Replacing interface residues in a nanobody against a MazF family toxin

The target is a MazF family toxin from Bacillota, the toxic half of a bacterial toxin-antitoxin system. Its sequence, which may cover just one domain, is: MEPNEWQKKKNNKTTEYTQRITSQARIAEEKLLSGLNESEVYDYMLSKLNFCQRKQMYSSLEAKVYVKVGDICFTDFGLAYLSEVGYQHFGLVLAMKHGKIFVVPMSGNSSAYHKAYDPVLRVGKRHLMRLPEIEGLNKSSVLFLNDAKWINSARVIDVKAHIDPNSYLFDKIKKCVLQMML

The binder is a 124-residue nanobody, starting from: QVQLVESGGGLVQAGDSLRVSCAGSGFTFKIFNMGWFRQAPGKEREFVASINFAGVINYADSVRGRFTISRDNAESMMYLQMNSLKPEDTAVYYCAALRTYSPEPDNEEVYDYWGQGTQVTVSS

Numbering is sequential along each chain, with no antibody scheme applied. Every structure and binding effect here is predicted, and none comes from a measurement.

The site on the target includes a helical stretch carrying Tyr42, Leu46, Leu49, Cys52, Gln53 and Arg54, followed by Met57 in a loop and the run of Glu62, Ala63, Lys64 and Val65. Ile157 and Asp158 lie alongside. Each mutant is built from the working design, meaning the best binder so far, and compared with it.

The first mutant combines Lys30Arg in CDR1, Gly55Asp in CDR2 and Pro105Leu in CDR3. None of the original residues keeps a steady contact with the target. The binder bearing them is predicted to perform like the working design, so they are not kept. Arg30 only grazes the target's Gln53, Gln56, Met57 and Glu62, while Asp55 and Leu105 stay clear. Binder Thr28 gains packing and a backbone hydrogen bond with target Glu62, apparently too little to matter.

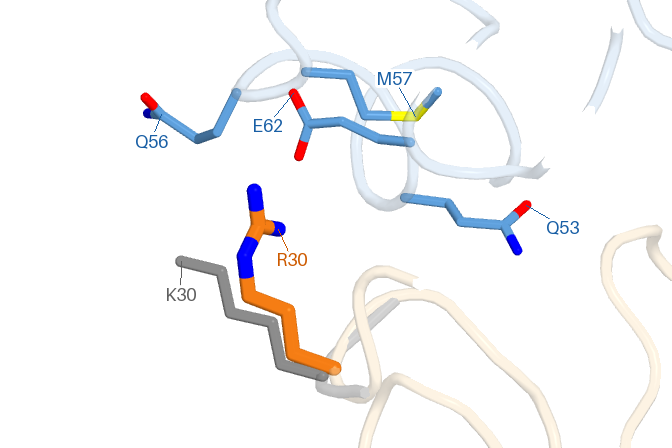
Lys30Arg near target Gln53, Gln56, Met57 and Glu62, with the old side chain gray, the new one orange and target residues blue. The close-ups each come from a single predicted structure, whose polar contacts are dashed; the discussion ignores those that don't recur across predictions.

Next come Gly26Leu, Phe53Ala and Tyr113Leu. The backbone of Gly26 hydrogen bonds to target Lys64, Tyr113 in CDR3 lies against that same lysine, and Phe53 in CDR2 covers target Cys52 and Gln53. Against the target, this variant is predicted to perform far worse than the working design. No reliable bound arrangement emerges. Losing two aromatic rings plausibly removes too much contact surface, though Leu26 could also contribute.

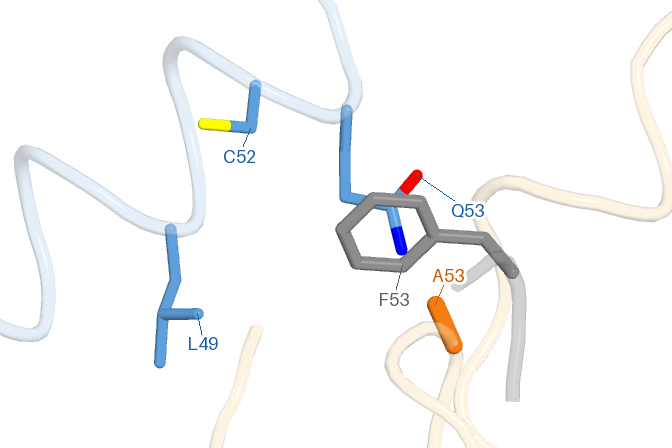
Phe53Ala beside target Leu49, Cys52 and Gln53.

Another mutant carries Phe53Leu, Thr100Gln and Tyr113His. Besides the two aromatic contacts, this alters a CDR3 threonine that brushes target Arg54 and Ile157. According to the prediction, the set makes the binder much worse at holding the target, and its placement becomes uncertain. Leucine is hydrophobic but lacks a flat face, and the longer glutamine may not fit where threonine does.

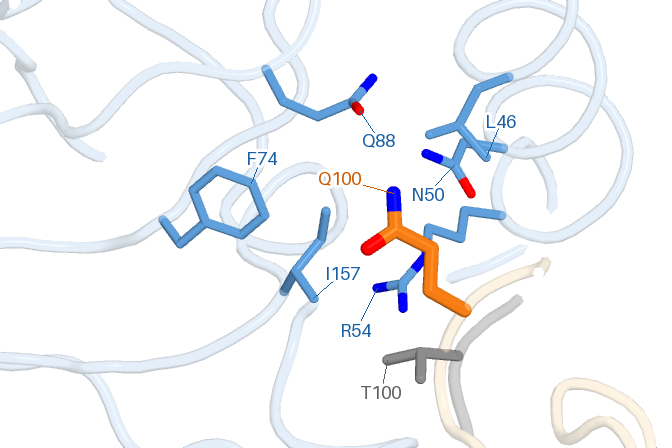
Thr100Gln among target Leu46, Asn50, Arg54 and Ile157.

Thr28Ser, Phe32Asn and Arg99Gln follow. In CDR1, Thr28 hydrogen bonds to target Glu62 and Phe32 rests on target Ala63. Arg99 in CDR3 makes a backbone hydrogen bond to target Gln53, leans on Val65, hydrogen bonds to the Ile157 backbone and forms a salt bridge with Asp158. Binding-wise, the variant is predicted to be severely impaired, with no trustworthy pose. Serine keeps a hydroxyl, so the likelier culprits are the two amides, which give up an aromatic ring and a long, charged side chain.

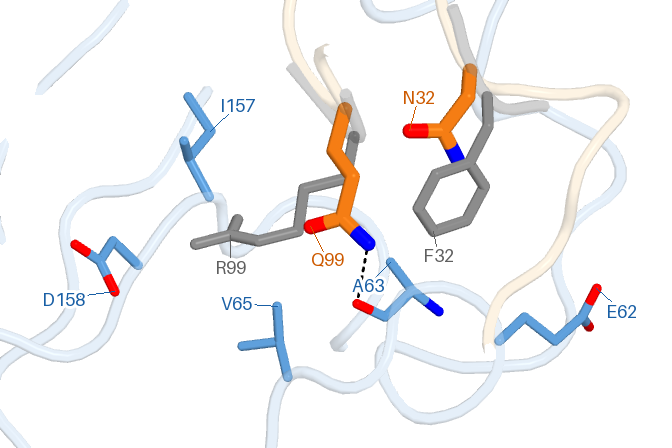
Arg99Gln and Phe32Asn with target Glu62, Ala63, Val65, Ile157 and Asp158.

The next combination is Phe27Lys, Thr28Ile and Tyr101Ser. Phe27 in CDR1 lightly touches target Glu62 and Lys64, Thr28 has its bond to Glu62, and Tyr101 in CDR3 spreads over target Tyr42, Leu46 and Leu49. With these installed, the binder is expected to be far inferior, and it cannot be placed with confidence. Serine probably leaves that hydrophobic patch uncovered, and isoleucine has no hydroxyl to offer the glutamate.

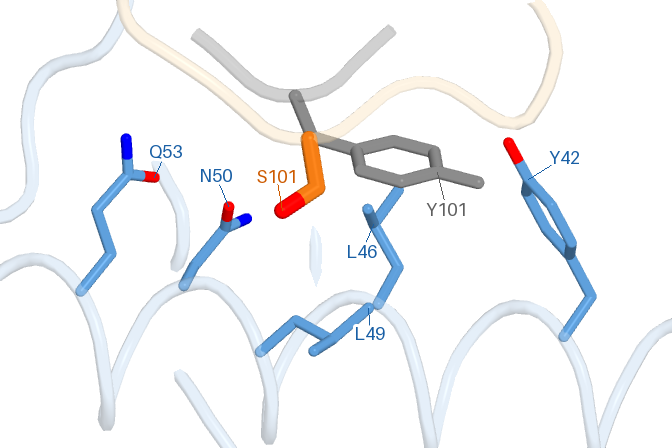
Tyr101Ser facing target Tyr42, Leu46 and Leu49.

Phe53Val, Tyr101Phe and Tyr113Asp change the rings that meet the target at Cys52 and Gln53, at the leucine patch and at Lys64, respectively. The binder bearing them is predicted to underperform the working design badly, without a dependable pose. Aspartate might in principle pair with Lys64, but any such benefit fails to make up for the other changes. Two rings are gone, so this says little about the tyrosine hydroxyl at 101.

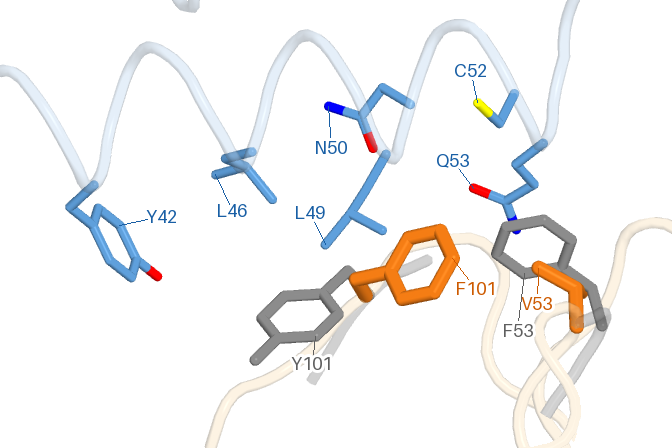
Tyr101Phe and Phe53Val along target Tyr42, Leu46, Leu49, Cys52 and Gln53.

Phe32Leu is paired with Pro103Gly. Phe32 sits on target Ala63, and Pro103 in CDR3 just reaches target Tyr42. Against the target, the pair is predicted to perform far worse than the working design, and no convincing complex forms. Such modest contacts hardly explain a loss this large. Both residues may help shape their loops, and glycine is much more flexible than proline.

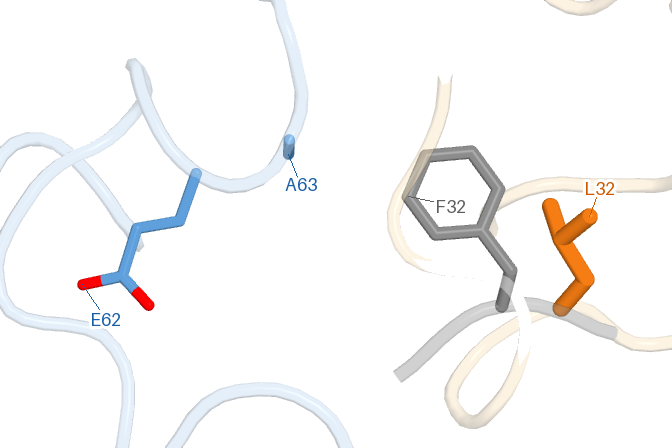
Phe32Leu next to target Glu62 and Ala63.

Phe27Arg and Ile31Asn both fall in CDR1. Phe27 skims target Glu62 and Lys64, while Ile31 makes a backbone hydrogen bond to target Gln53 and nestles against Met57, Glu62 and Ala63. The prediction is that they make the binder much worse at holding the target, leaving the pose unresolved. Asparagine likely suits the methionine and alanine poorly, and replacing Phe27 with a charged residue may unsettle the loop itself.

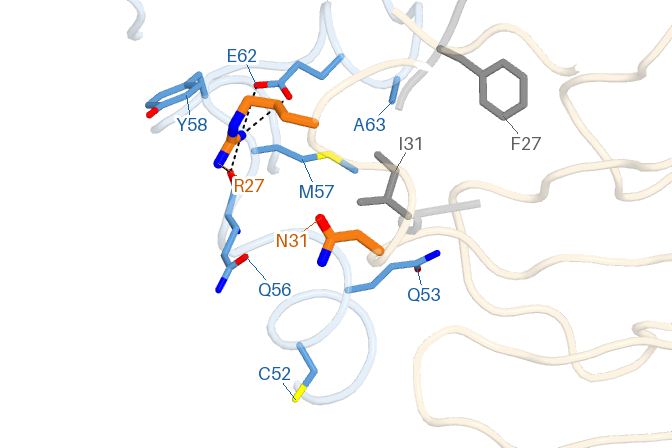
Ile31Asn and Phe27Arg near target Gln53, Met57, Glu62 and Ala63.

Phe53Ile, Tyr101Phe and Tyr113Leu return to the rings on target Cys52 and Gln53, the leucine patch and Lys64. Binding-wise, the model rates this variant as heavily impaired and gives no firm placement. All three new residues are hydrophobic, which suggests that greasiness alone is insufficient and that shape, or a tyrosine hydroxyl, matters somewhere in this group.

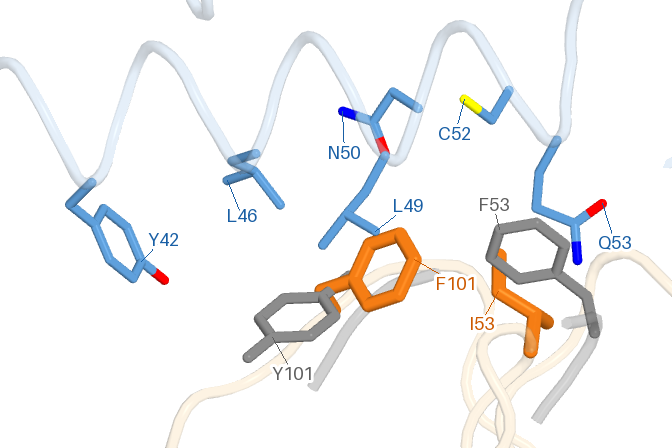
Tyr101Phe and Phe53Ile against target Tyr42, Leu46, Leu49, Cys52 and Gln53.

Then come Ile31Leu, Arg99Gln and Tyr113Trp. Ile31 fits against target Met57, Glu62 and Ala63, Arg99 reaches target Val65, Ile157 and Asp158, and Tyr113 flanks target Lys64. With these in place, the binder is expected to be greatly inferior, and its pose is unreliable. Gln99 is shared with an earlier poor mutant and is a reasonable suspect, although different branching at 31 or a bigger ring at 113 could also hurt.

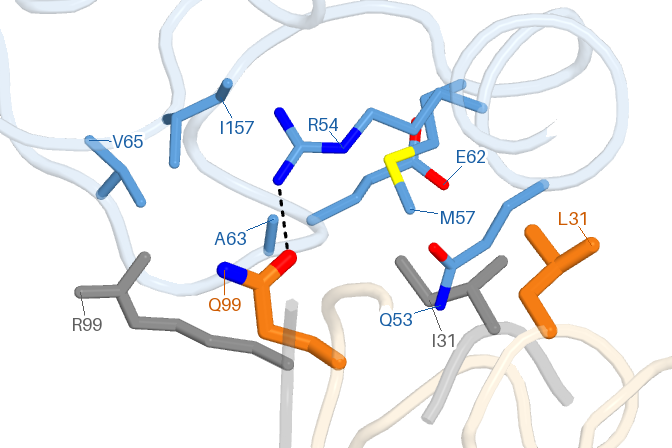
Arg99Gln and Ile31Leu among target Gln53, Met57, Glu62, Ala63, Val65 and Ile157.

Lys30Arg and Pro105Leu now appear with Asn107Ser in CDR3, all at positions lacking steady target contact. The binder bearing them is predicted to perform about like the working design, which remains the starting sequence. Arg30 again brushes target Gln53, Gln56, Met57 and Glu62, and binder Thr28 makes the same extra contacts with Glu62. Leu105 and Ser107 remain off the interface, probably the reason they are tolerated.

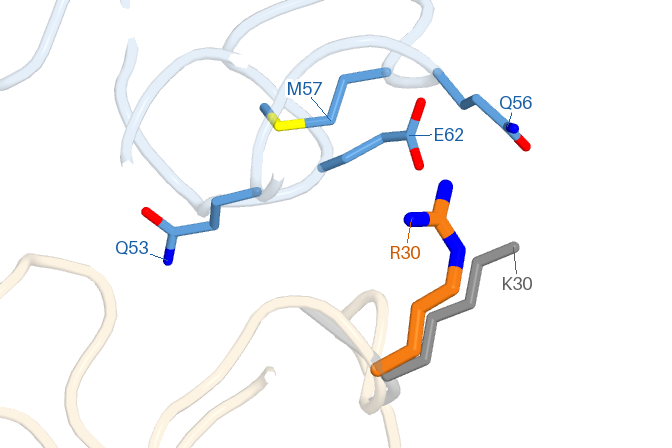
Lys30Arg alongside target Gln53, Gln56, Met57 and Glu62.

Gly26Asp is combined with Lys30Arg. Gly26 bonds to target Lys64 through its backbone, and Lys30 has no lasting partner. Against the target, this variant is predicted to perform better, and it becomes the working design. Asp26 keeps the backbone bond, Arg30 forms a salt bridge with target Glu62, and binder Thr28 packs against that glutamate. Arg30 brought no gain in its earlier combinations, which points to Asp26 or to the two together. A negative charge in the neighborhood of Lys64 may help, although no salt bridge appears between them here.

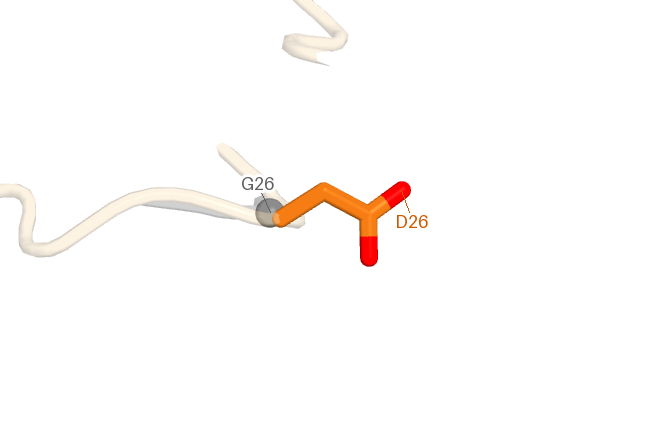
Gly26Asp, with no target residue close enough to be drawn.

On that background come Asp26Ile, Asn33Val and Arg99Tyr. Asp26 has the backbone bond to target Lys64, Asn33 in CDR1 grazes target Gln53, and Arg99 retains its links to target Gln53, Val65, Ile157 and Asp158. According to the prediction, these make the binder far worse at holding the target, with no credible pose. Two charges and a polar amide disappear together, so the cause cannot be assigned from this mutant alone.

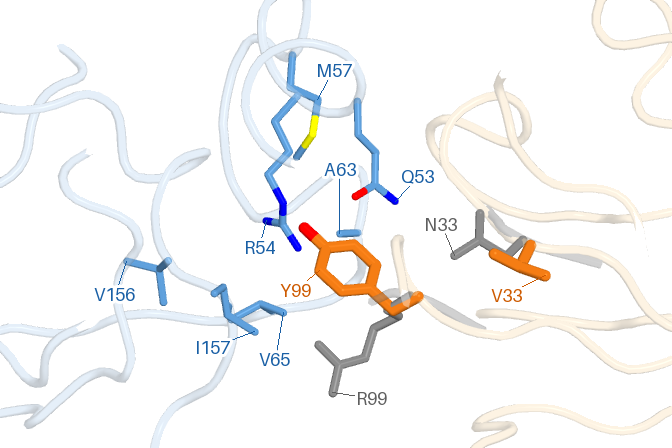
Arg99Tyr and Asn33Val, laid onto the earlier design's pose, near target Gln53, Arg54, Met57, Ala63 and Val65.

Arg99Tyr is next grouped with Gly55Asp and Pro105Leu. Of the old residues, only Arg99 engages the target, at Gln53, Val65, Ile157 and Asp158. Binding-wise, the variant is predicted to be improved, and all three replacements enter the working design. Tyr99 keeps the backbone bond to target Gln53, packs against Gln53, Arg54, Met57, Ala63 and Val65, and hydrogen bonds to Arg54. Filling this partly hydrophobic hollow seems to be worth more than the lost bonds to Ile157 and Asp158.

Asp55 and Leu105 still make no steady contact and were part of a neutral mutant earlier, so the tyrosine is the likely source of the gain, though it is never tested alone. That also shifts suspicion for the previous result toward Ile26 or Val33.

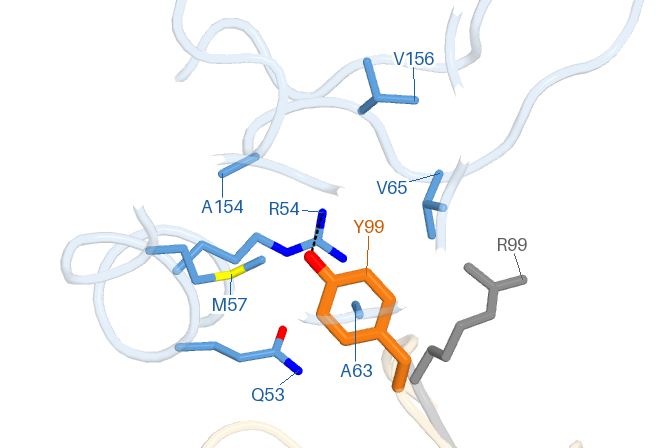
Arg99Tyr surrounded by target Gln53, Arg54, Met57, Ala63 and Val65.

Asp26Phe and Phe53Asn alter the residue bonded to target Lys64 and the ring that now covers target Leu49, Cys52 and Gln53. With them installed, the binder is expected to be far inferior to the working design, and no secure pose is found. A small amide is probably a poor cover for leucine and cysteine, and the potentially useful charge at 26 goes too.

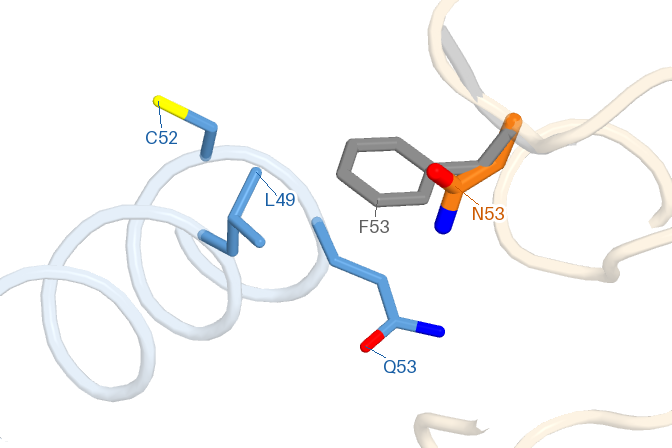
Phe53Asn, laid onto the earlier design's pose, beside target Leu49, Cys52 and Gln53.

Phe27Met comes with Tyr99Gln. Phe27 just touches target Glu62, while Tyr99 fills the hollow between target Gln53, Arg54, Met57, Ala63 and Val65. The binder bearing both is predicted to underperform the working design by a wide margin. Met27 grazes target Lys64. Gln99 keeps the backbone bond to Gln53, but otherwise only packs on Ala63 and bonds to its backbone. Binder Thr28 loses its backbone bond to Glu62, Ile31 its packing on Glu62, and Phe32 its packing on Ala63. A new salt bridge from binder Asp26 to Lys64 does not compensate. The likely reading is an underfilled hollow and a loosened CDR1, with either replacement possibly responsible.

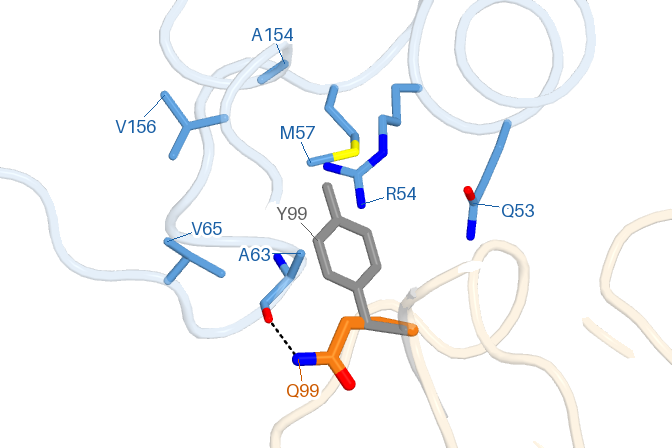
Tyr99Gln among target Gln53, Arg54, Met57, Ala63 and Val65.

The best design overall carries Gly26Asp, Lys30Arg, Gly55Asp, Arg99Tyr and Pro105Leu. It is predicted to bind far better than the starting nanobody, with moderate confidence in the modelled interface. Its sequence is: QVQLVESGGGLVQAGDSLRVSCAGSDFTFRIFNMGWFRQAPGKEREFVASINFADVINYADSVRGRFTISRDNAESMMYLQMNSLKPEDTAVYYCAALYTYSPELDNEEVYDYWGQGTQVTVSS

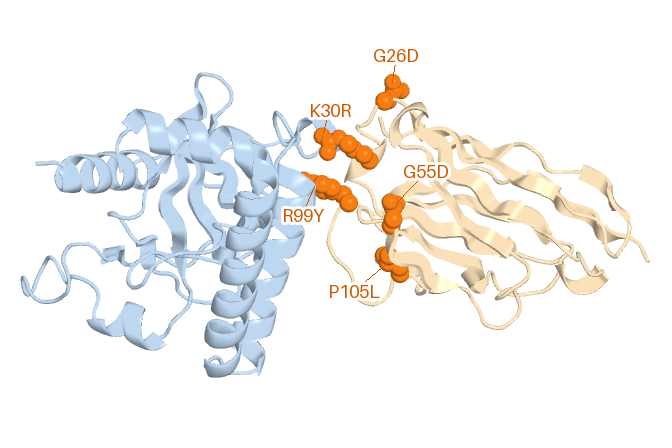
The final complex, with the target pale blue, the binder pale orange and side chains that differ from the start as orange spheres.

For this target, the predictions favor well-fitted rings and hydrophobic side chains, edged by polar contacts. Binder Tyr99 fills the hollow from target Gln53 to Val65 and bonds to Arg54. Tyr101 covers target Leu46 and Leu49, Phe53 covers Leu49, Cys52 and Gln53, and Thr100 lies against Ile157. In CDR1, Ile31 and Phe32 hold the surface around target Met57 and Ala63, and Thr28 supplies hydrogen bonds to Glu62. Asp26, together with Arg30, is favored at the edge, where it and framework Val2 meet target Lys64. Arg30's salt bridge and Tyr113's packing are not among the final design's main contacts, and binder positions 55, 105 and 107 appear tolerant.

The predictions argue against glutamine at binder position 99, bulky hydrophobic residues at 26, smaller side chains at 32 and 53, and casual changes to Phe27, Thr28, Ile31, Tyr101 or Tyr113. Those warnings all come from combined replacements, so they are firmer for the combinations than for any single position.